Substitutions in a nanobody designed against KhpA

The starting design is a nanobody that sits across a stretch of helices and loop on KhpA, an RNA-binding protein from Alicyclobacillus, and reaches onto a strand. Every structure and every change in binding described here comes from a computer model, with nothing measured.

Target sequence, possibly a single domain: MEKLIRFLVEAIVDYPQDIQIDAHTIDGGSVTYRLYVHPDDVGKVIGRQGRIVKSLRQILAASAHRQGLRVQLEIEAKR

Starting nanobody: EVQLVESGGGVVQPGGSLRLSCVASRITVDLNPMAWYRQTPGNQRDWLATIVYNGRTFYADSVKGRFTVSRDNAKNTVYLQMNSLRPEDTALYYCRDLWNKYWGQGTLVTVSS

Modelled complex:
Amino acid sequence: MEKLIRFLVEAIVDYPQDIQIDAHTIDGGSVTYRLYVHPDDVGKVIGRQGRIVKSLRQILAASAHRQGLRVQLEIEAKR
Amino acid sequence: EVQLVESGGGVVQPGGSLRLSCVASRITVDLNPMAWYRQTPGNQRDWLATIVYNGRTFYADSVKGRFTVSRDNAKNTVYLQMNSLRPEDTALYYCRDLWNKYWGQGTLVTVSS
Repeated sequence: MEKLIRFLVEAIVDYPQDIQIDAHTIDGGSVTYRLYVHPDDVGKVIGRQGRIVKSLRQILAASAHRQGLRVQLEIEAKR
Repeated sequence: EVQLVESGGGVVQPGGSLRLSCVASRITVDLNPMAWYRQTPGNQRDWLATIVYNGRTFYADSVKGRFTVSRDNAKNTVYLQMNSLRPEDTALYYCRDLWNKYWGQGTLVTVSS
């Protein structure tokens, strides 16, 4: 899942070298990924009306379902 | 096209508070990711805070707990509430539309005793 998140986000951001992904496993096959991006890239990853982050979450949910996982994606600004 | 007009800057003593405003035209501040930056002479603009479509906020560590970004959709305005101001907060403060990459002209904040 982390490699998929990085692959998708690298295509979106201006500062791919600042991408950091932290995974937190929760009981029941649930995982939360915290995606840190450059502050200037937060707008690109979220998008107008959240359109970009919603699309990212849909892609990740489909991939996670194939693996029997439930995933959440949280966006953070890297300092 | 897009215009962002900052206001509310001024001179304040350390420990004081100011509220900055950013009035937007030709965009809707509740749809576009909006941010505040500041700049001192000879330095790059530093990111401070961002507010996005669903009201979620993000802060730089240097201002977290002291600064609060908010908006009033009816007035198409983004705010920056600055509390516990320090001399190092002296800067020109800018509003930015992160989607269209527009900047305002800035409003000056001076914190001095």

Residues are numbered sequentially along each chain, without an antibody numbering scheme. The binder's CDR1 loop lies against target Gly43 and Gly47 to Gln49. CDR2 covers target Ile46 and extends to the strand around Glu76. CDR3 touches target Gly43, Gly47 and Arg48 and forms salt bridges with Asp14 and Asp40. From the framework, binder Tyr37 hydrogen bonds to target Asp40, and binder Trp47 rests on target Pro39 and Ala77. Each mutant is made from the running best and compared with it.

1. What follows from changing lysine 101 to asparagine in CDR3? The mutant is a better predicted binder and becomes the running best. Binder Lys101 forms a salt bridge with target Asp14 but also lies near the like charge of target Lys44. Asn101 makes no lasting contact, while binder Phe58 gains one with target Ile46. Relief from the repulsion may outweigh the lost salt bridge.

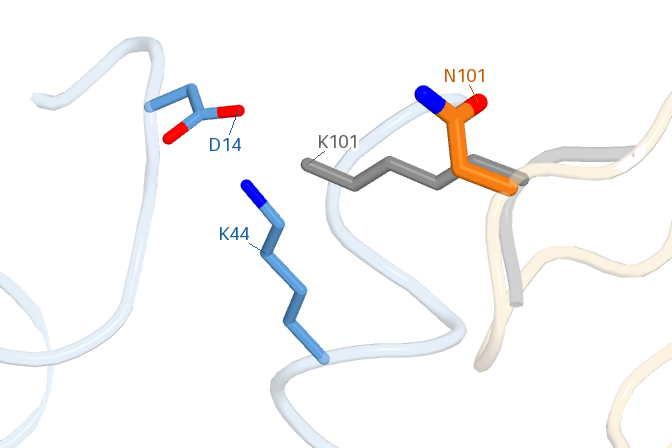
Lysine 101 to asparagine is shown near target Asp14 and Lys44, with the old side chain gray, the new one orange and target residues blue. Dashes in these pictures mark polar contacts in a single prediction; the description keeps to bonds found in a majority of the models.

2. How does proline 33 to leucine, in CDR1, fare? It gives a far poorer predicted binder and is dropped. Binder Pro33 lies against target Gly43, and with leucine the model cannot place the nanobody reliably. Glycine has no side chain, so a partner comes close to its backbone, probably leaving little room for leucine.

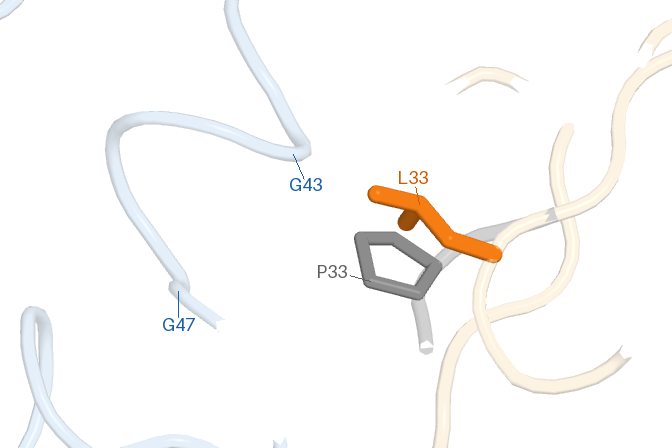
Proline 33 to leucine is shown with target Gly43 and Gly47.

3. What does valine 52 to tyrosine do in CDR2? The result is a much poorer predicted binder, so valine stays. Binder Val52 makes a nonpolar contact with target Ile46, whereas the tyrosine mutant has no dependable bound arrangement. The aromatic ring may be too large for this space.

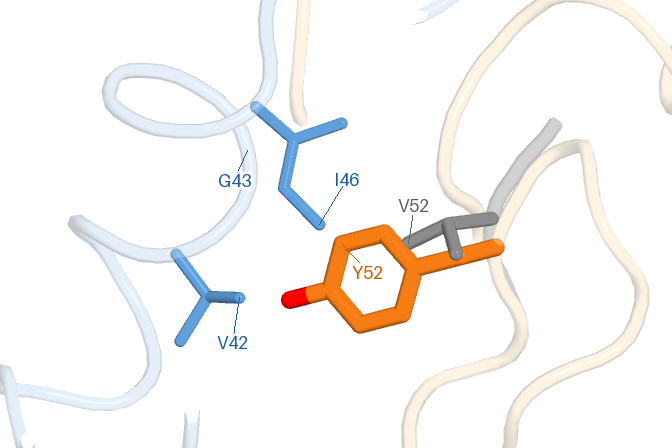
Valine 52 to tyrosine is shown with target Val42, Gly43 and Ile46.

4. What is the effect of proline 33 to tryptophan? This mutant is a far poorer predicted binder and is set aside. Binder Pro33 sits on target Gly43, but with Trp33 the complex is too uncertain to assign contacts. As with leucine, added bulk or loss of proline's hold on the loop's shape could be responsible.

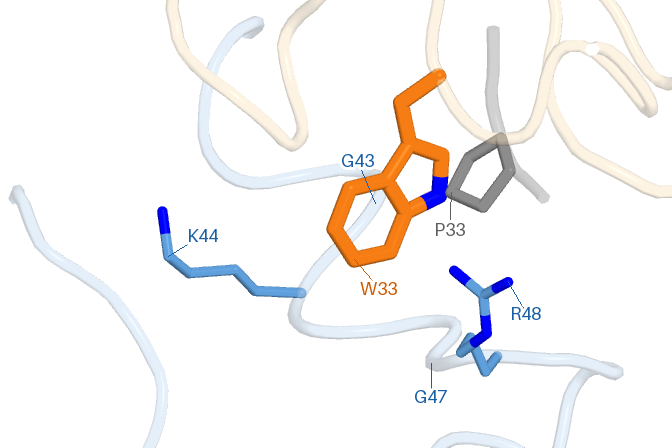
Proline 33 to tryptophan is shown with target Gly43, Lys44, Gly47 and Arg48.

5. How does arginine 96 to serine, in CDR3, compare? It makes a poorer predicted binder and is not kept. Binder Arg96 forms a salt bridge with target Asp40, while the short, neutral serine has no stable contact. Elsewhere, binder Pro33 gains target Gly47, binder Trp99 gains target Lys44, and binder Phe58 loses target Ile46. These shifts apparently do not make up for the missing charge pair.

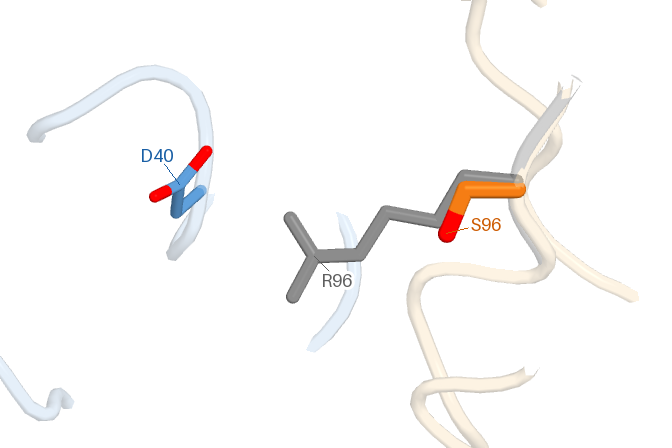
Arginine 96 to serine is shown with target Asp40.

6. What comes of proline 33 to glutamate? A far poorer predicted binder results, and proline is retained. The fit of binder Pro33 on target Gly43 gives way to a complex that cannot be modelled with confidence. Aliphatic, aromatic and charged replacements all fare alike, suggesting that proline's compactness or rigidity is what matters.

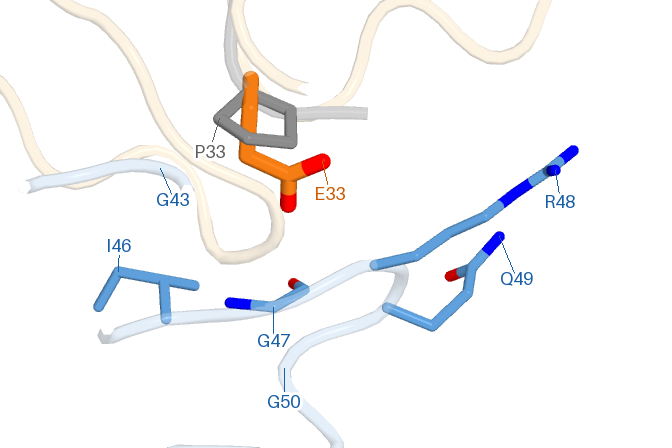
Proline 33 to glutamate is shown with target Gly43 and Ile46 through Gly50.

7. How does tyrosine 59 to leucine, in CDR2, turn out? The mutant is about as good a predicted binder as the running best, which stays in place. Neither side chain keeps in contact with the target, which probably explains the indifference. Binder Pro33 picks up target Gly47 without evident benefit.

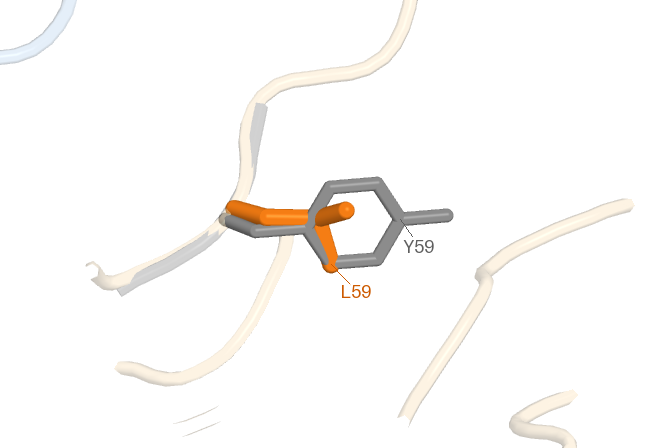
Tyrosine 59 to leucine is shown, with no target residue near enough to draw.

8. What happens with leucine 31 to serine in CDR1? This yields a better predicted binder, and the substitution is carried forward. Binder Leu31 touches target Arg48 and Gln49, and its backbone hydrogen bonds to that of Gln49. Ser31 keeps the bond and the Gln49 contact but leaves Arg48. The contacts alone do not explain the gain, though a small polar residue may suit this polar loop.

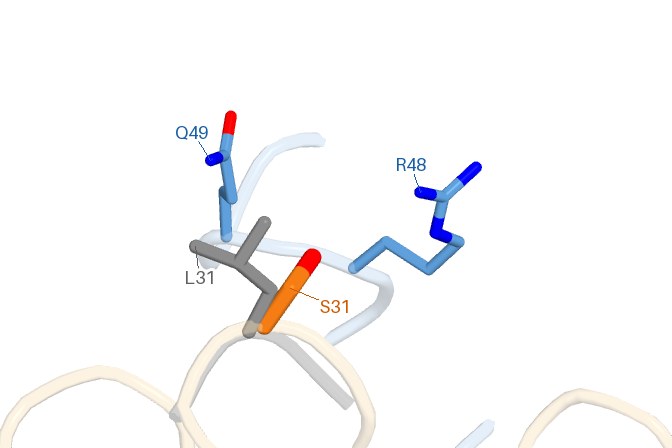
Leucine 31 to serine is shown with target Arg48 and Gln49.

9. Where does valine 52 to threonine leave the design? It is a poorer predicted binder, so valine remains. Both binder residues touch target Ile46 and are similar in shape, but threonine has a hydroxyl in place of a methyl group. That polar group is likely a poor match for isoleucine's hydrocarbon surface.

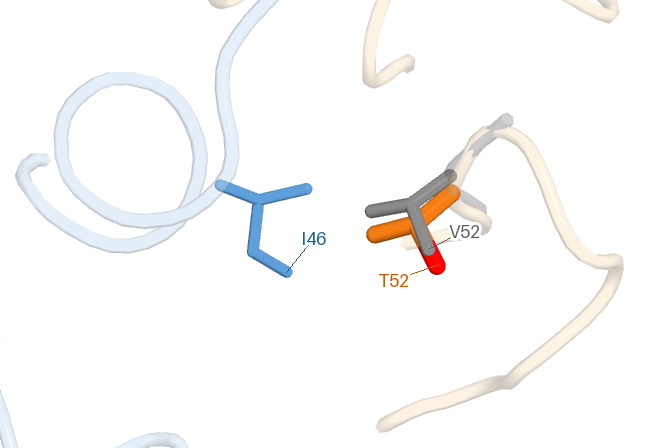
Valine 52 to threonine is shown with target Ile46.

10. What does arginine 96 to asparagine bring? The mutant is a far poorer predicted binder and is discarded. The salt bridge from binder Arg96 to target Asp40 disappears, and Asn96 holds no contact in its place. Polarity alone seems no substitute for arginine's reach and charge.

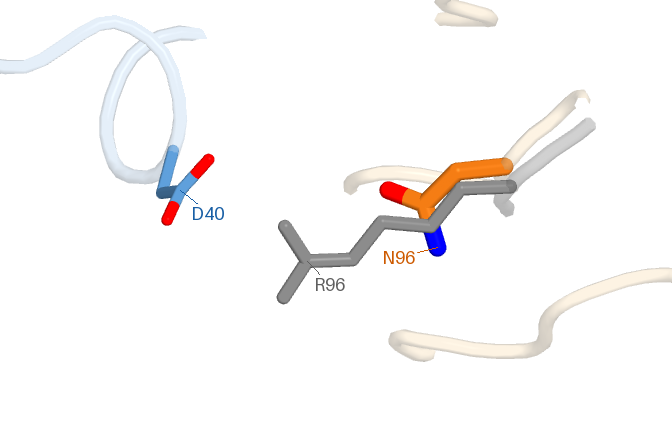
Arginine 96 to asparagine is shown with target Asp40.

11. How does tryptophan 99 to threonine, in CDR3, perform? It produces a much poorer predicted binder, and tryptophan is kept. Binder Trp99 spreads over target Gly47, Arg48 and Ile52, while the threonine mutant finds no convincing placement. A broad ring can cover exposed backbone and neighboring side chains together, which threonine is presumably too small to do.

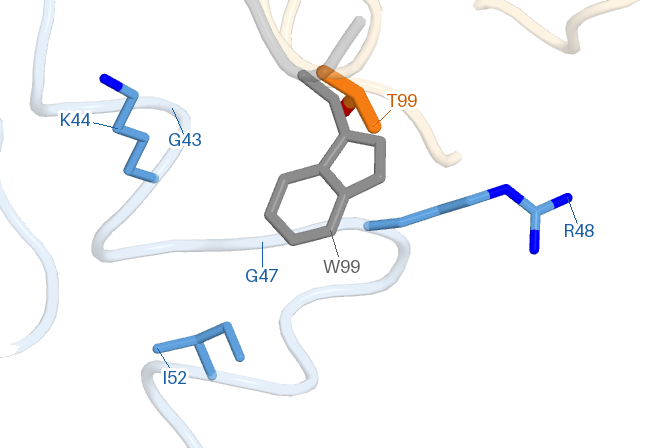
Tryptophan 99 to threonine is shown with target Gly43, Lys44, Gly47, Arg48 and Ile52.

12. What is the outcome of valine 52 to isoleucine? The mutant is a better predicted binder and takes over as the running best. Like valine, binder Ile52 lies against target Ile46, although binder Phe58 now loses touch with that residue. One extra carbon plausibly fills the space more fully, without threonine's polarity or tyrosine's bulk.

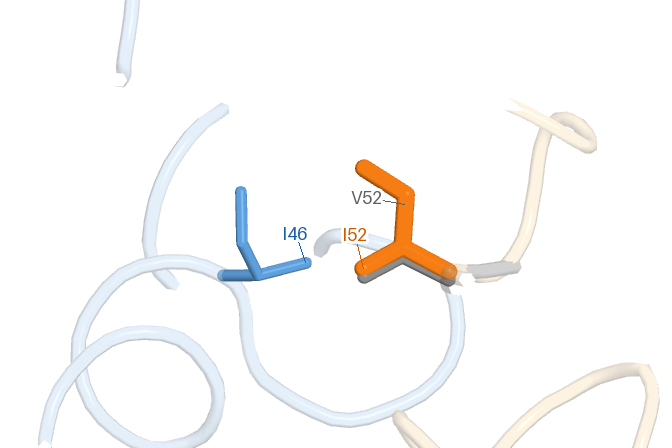
Valine 52 to isoleucine is shown with target Ile46.

13. What results from arginine 96 to leucine? The substitution makes a poorer predicted binder and is left behind. Binder Leu96 has no persistent contact to replace arginine's salt bridge with target Asp40. Serine, asparagine and leucine all lose that pairing, which points to it as the shared cause, though the contacts do not explain why asparagine costs more.

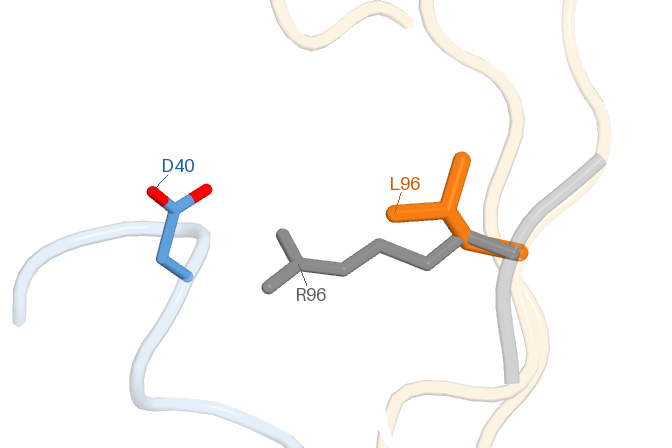
Arginine 96 to leucine is shown with target Asp40.

14. How do asparagine 32 to tryptophan in CDR1, with isoleucine 52 to phenylalanine and tyrosine 53 to histidine in CDR2, fare together? They give a far poorer predicted binder, and none is kept. Beforehand, binder Asn32 touches target Arg48, binder Ile52 touches target Ile46, and binder Tyr53 covers target Ile46, Gln49, Gly50 and Lys54. Afterward, no trustworthy complex emerges. A ring at position 52 recalls the tyrosine mutant, but no single substitution can be blamed.

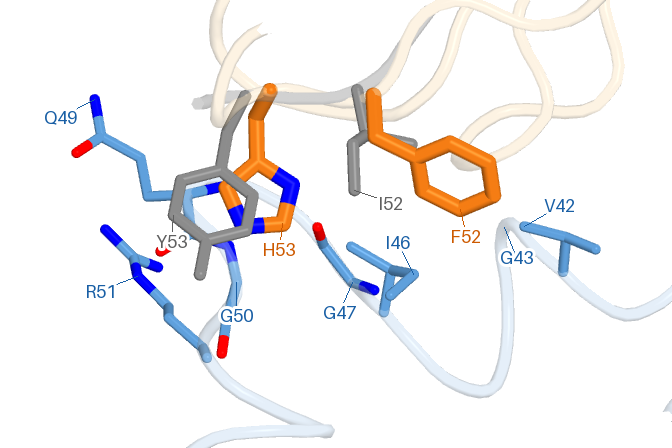
Tyrosine 53 to histidine and isoleucine 52 to phenylalanine are shown on the earlier design's pose, near target Val42, Gly43, Ile46, Gly47, Gln49, Gly50 and Arg51.

15. What is the joint effect of asparagine 32 to aspartate in CDR1, phenylalanine 58 to tyrosine in CDR2 and asparagine 100 to glutamate in CDR3? The mutant is a better predicted binder, and all three are carried forward. Binder Asp32 keeps asparagine's contact with target Arg48 and adds a salt bridge. Binder Glu100 also pairs with Arg48, where Asn100 has no regular contact. Binder Tyr58 keeps phenylalanine's hold on target Glu76 and Ala77, and now touches Ile75 and hydrogen bonds to its backbone. Each change is chemically sensible, but their shares of the gain are unknown.

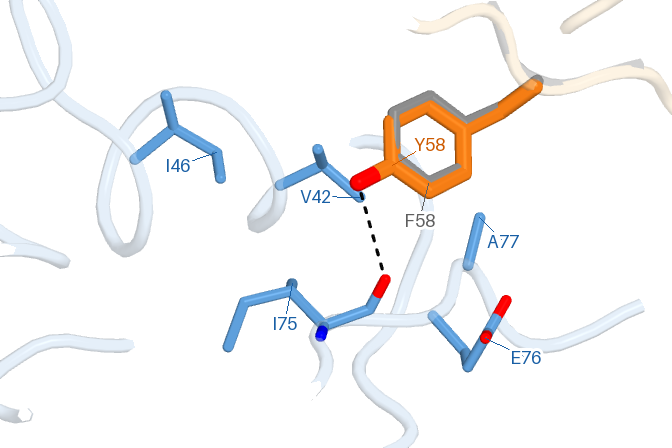
Phenylalanine 58 to tyrosine is shown with target Val42, Ile46, Ile75, Glu76 and Ala77.

16. What about serine 31 to leucine in CDR1, combined with arginine 56 to leucine and tyrosine 58 to phenylalanine in CDR2? A much poorer predicted binder results, and the running best stands. Binder Leu31 keeps the backbone bond to target Gln49 and also leans on that residue. Binder Leu56 loses arginine's salt bridge with target Glu76 and its hydrogen bond to the Ile75 backbone. Binder Phe58 still lies along the strand but cannot bond to that backbone, and binder Pro33 gains target Ile46. Losing the polar links to the strand is a plausible cause, though serine's earlier advantage is also undone and the effects cannot be separated.

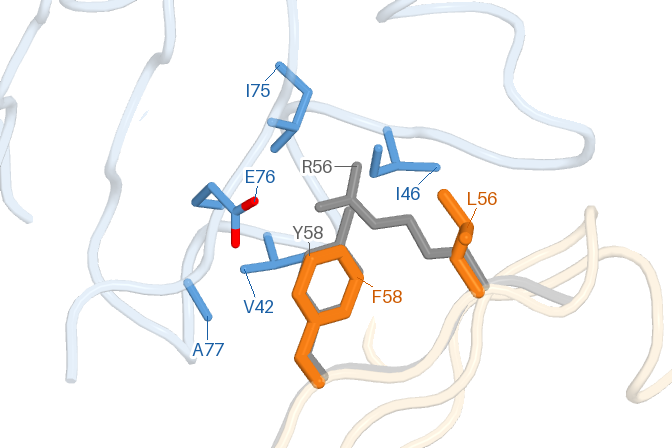
Tyrosine 58 to phenylalanine and arginine 56 to leucine are shown with target Val42, Ile46, Ile75, Glu76 and Ala77.

17. What does glutamate 100 to arginine do? It gives a poorer predicted binder, so glutamate stays. The salt bridge from binder Glu100 to target Arg48 is replaced by two positive charges close together. This supports a preference for negative charge here, although lost attraction and added repulsion could both contribute.

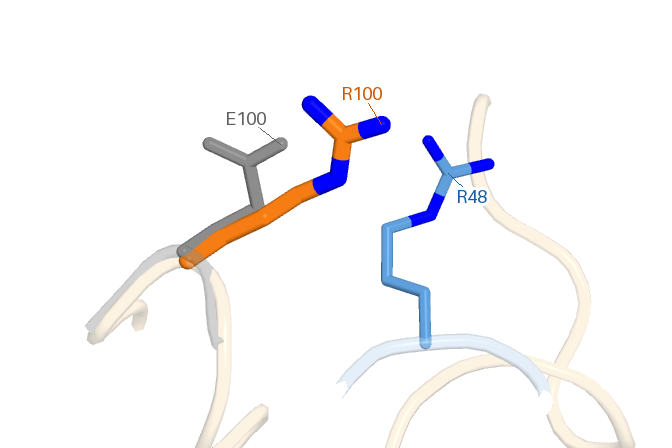
Glutamate 100 to arginine is shown with target Arg48.

The best design overall is mutant 15, a far better predicted binder than the start, with a confidently modelled interface. It carries leucine 31 to serine, asparagine 32 to aspartate, valine 52 to isoleucine, phenylalanine 58 to tyrosine, asparagine 100 to glutamate and lysine 101 to asparagine.

Final nanobody: EVQLVESGGGVVQPGGSLRLSCVASRITVDSDPMAWYRQTPGNQRDWLATIIYNGRTYYADSVKGRFTVSRDNAKNTVYLQMNSLRPEDTALYYCRDLWENYWGQGTLVTVSS

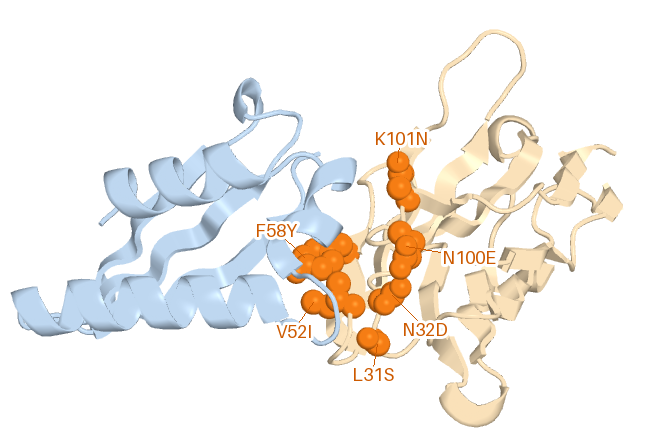
The whole final complex is shown with the target pale blue, the binder pale orange and the side chains that differ from the start as orange spheres.

For this target, the predictions favor close packing on its helical surface, with matched charges nearby. The packing calls for compact proline at binder position 33 over target Gly43, a medium-sized nonpolar side chain at 52 against target Ile46, with isoleucine the best tried, and broad tryptophan at 99 over target Gly47, Arg48 and Ile52. Binder Tyr37, Trp47, Tyr53 and Leu98 also line the interface, but none is tested alone.

Among polar contacts, the predictions favor binder Arg96 opposite target Asp40, a small polar residue at 31 beside target Gln49, and neutral asparagine at 101. They also favor acidic residues at 32 and 100 around target Arg48, and Arg56 and Tyr58 bonding to the target strand, though the evidence for 32, 56 and 58 comes only from combined substitutions. They argue against replacing binder Pro33 or Arg96, shrinking Trp99, putting an aromatic or polar side chain at 52, and bringing positive charge near target Lys44 or Arg48.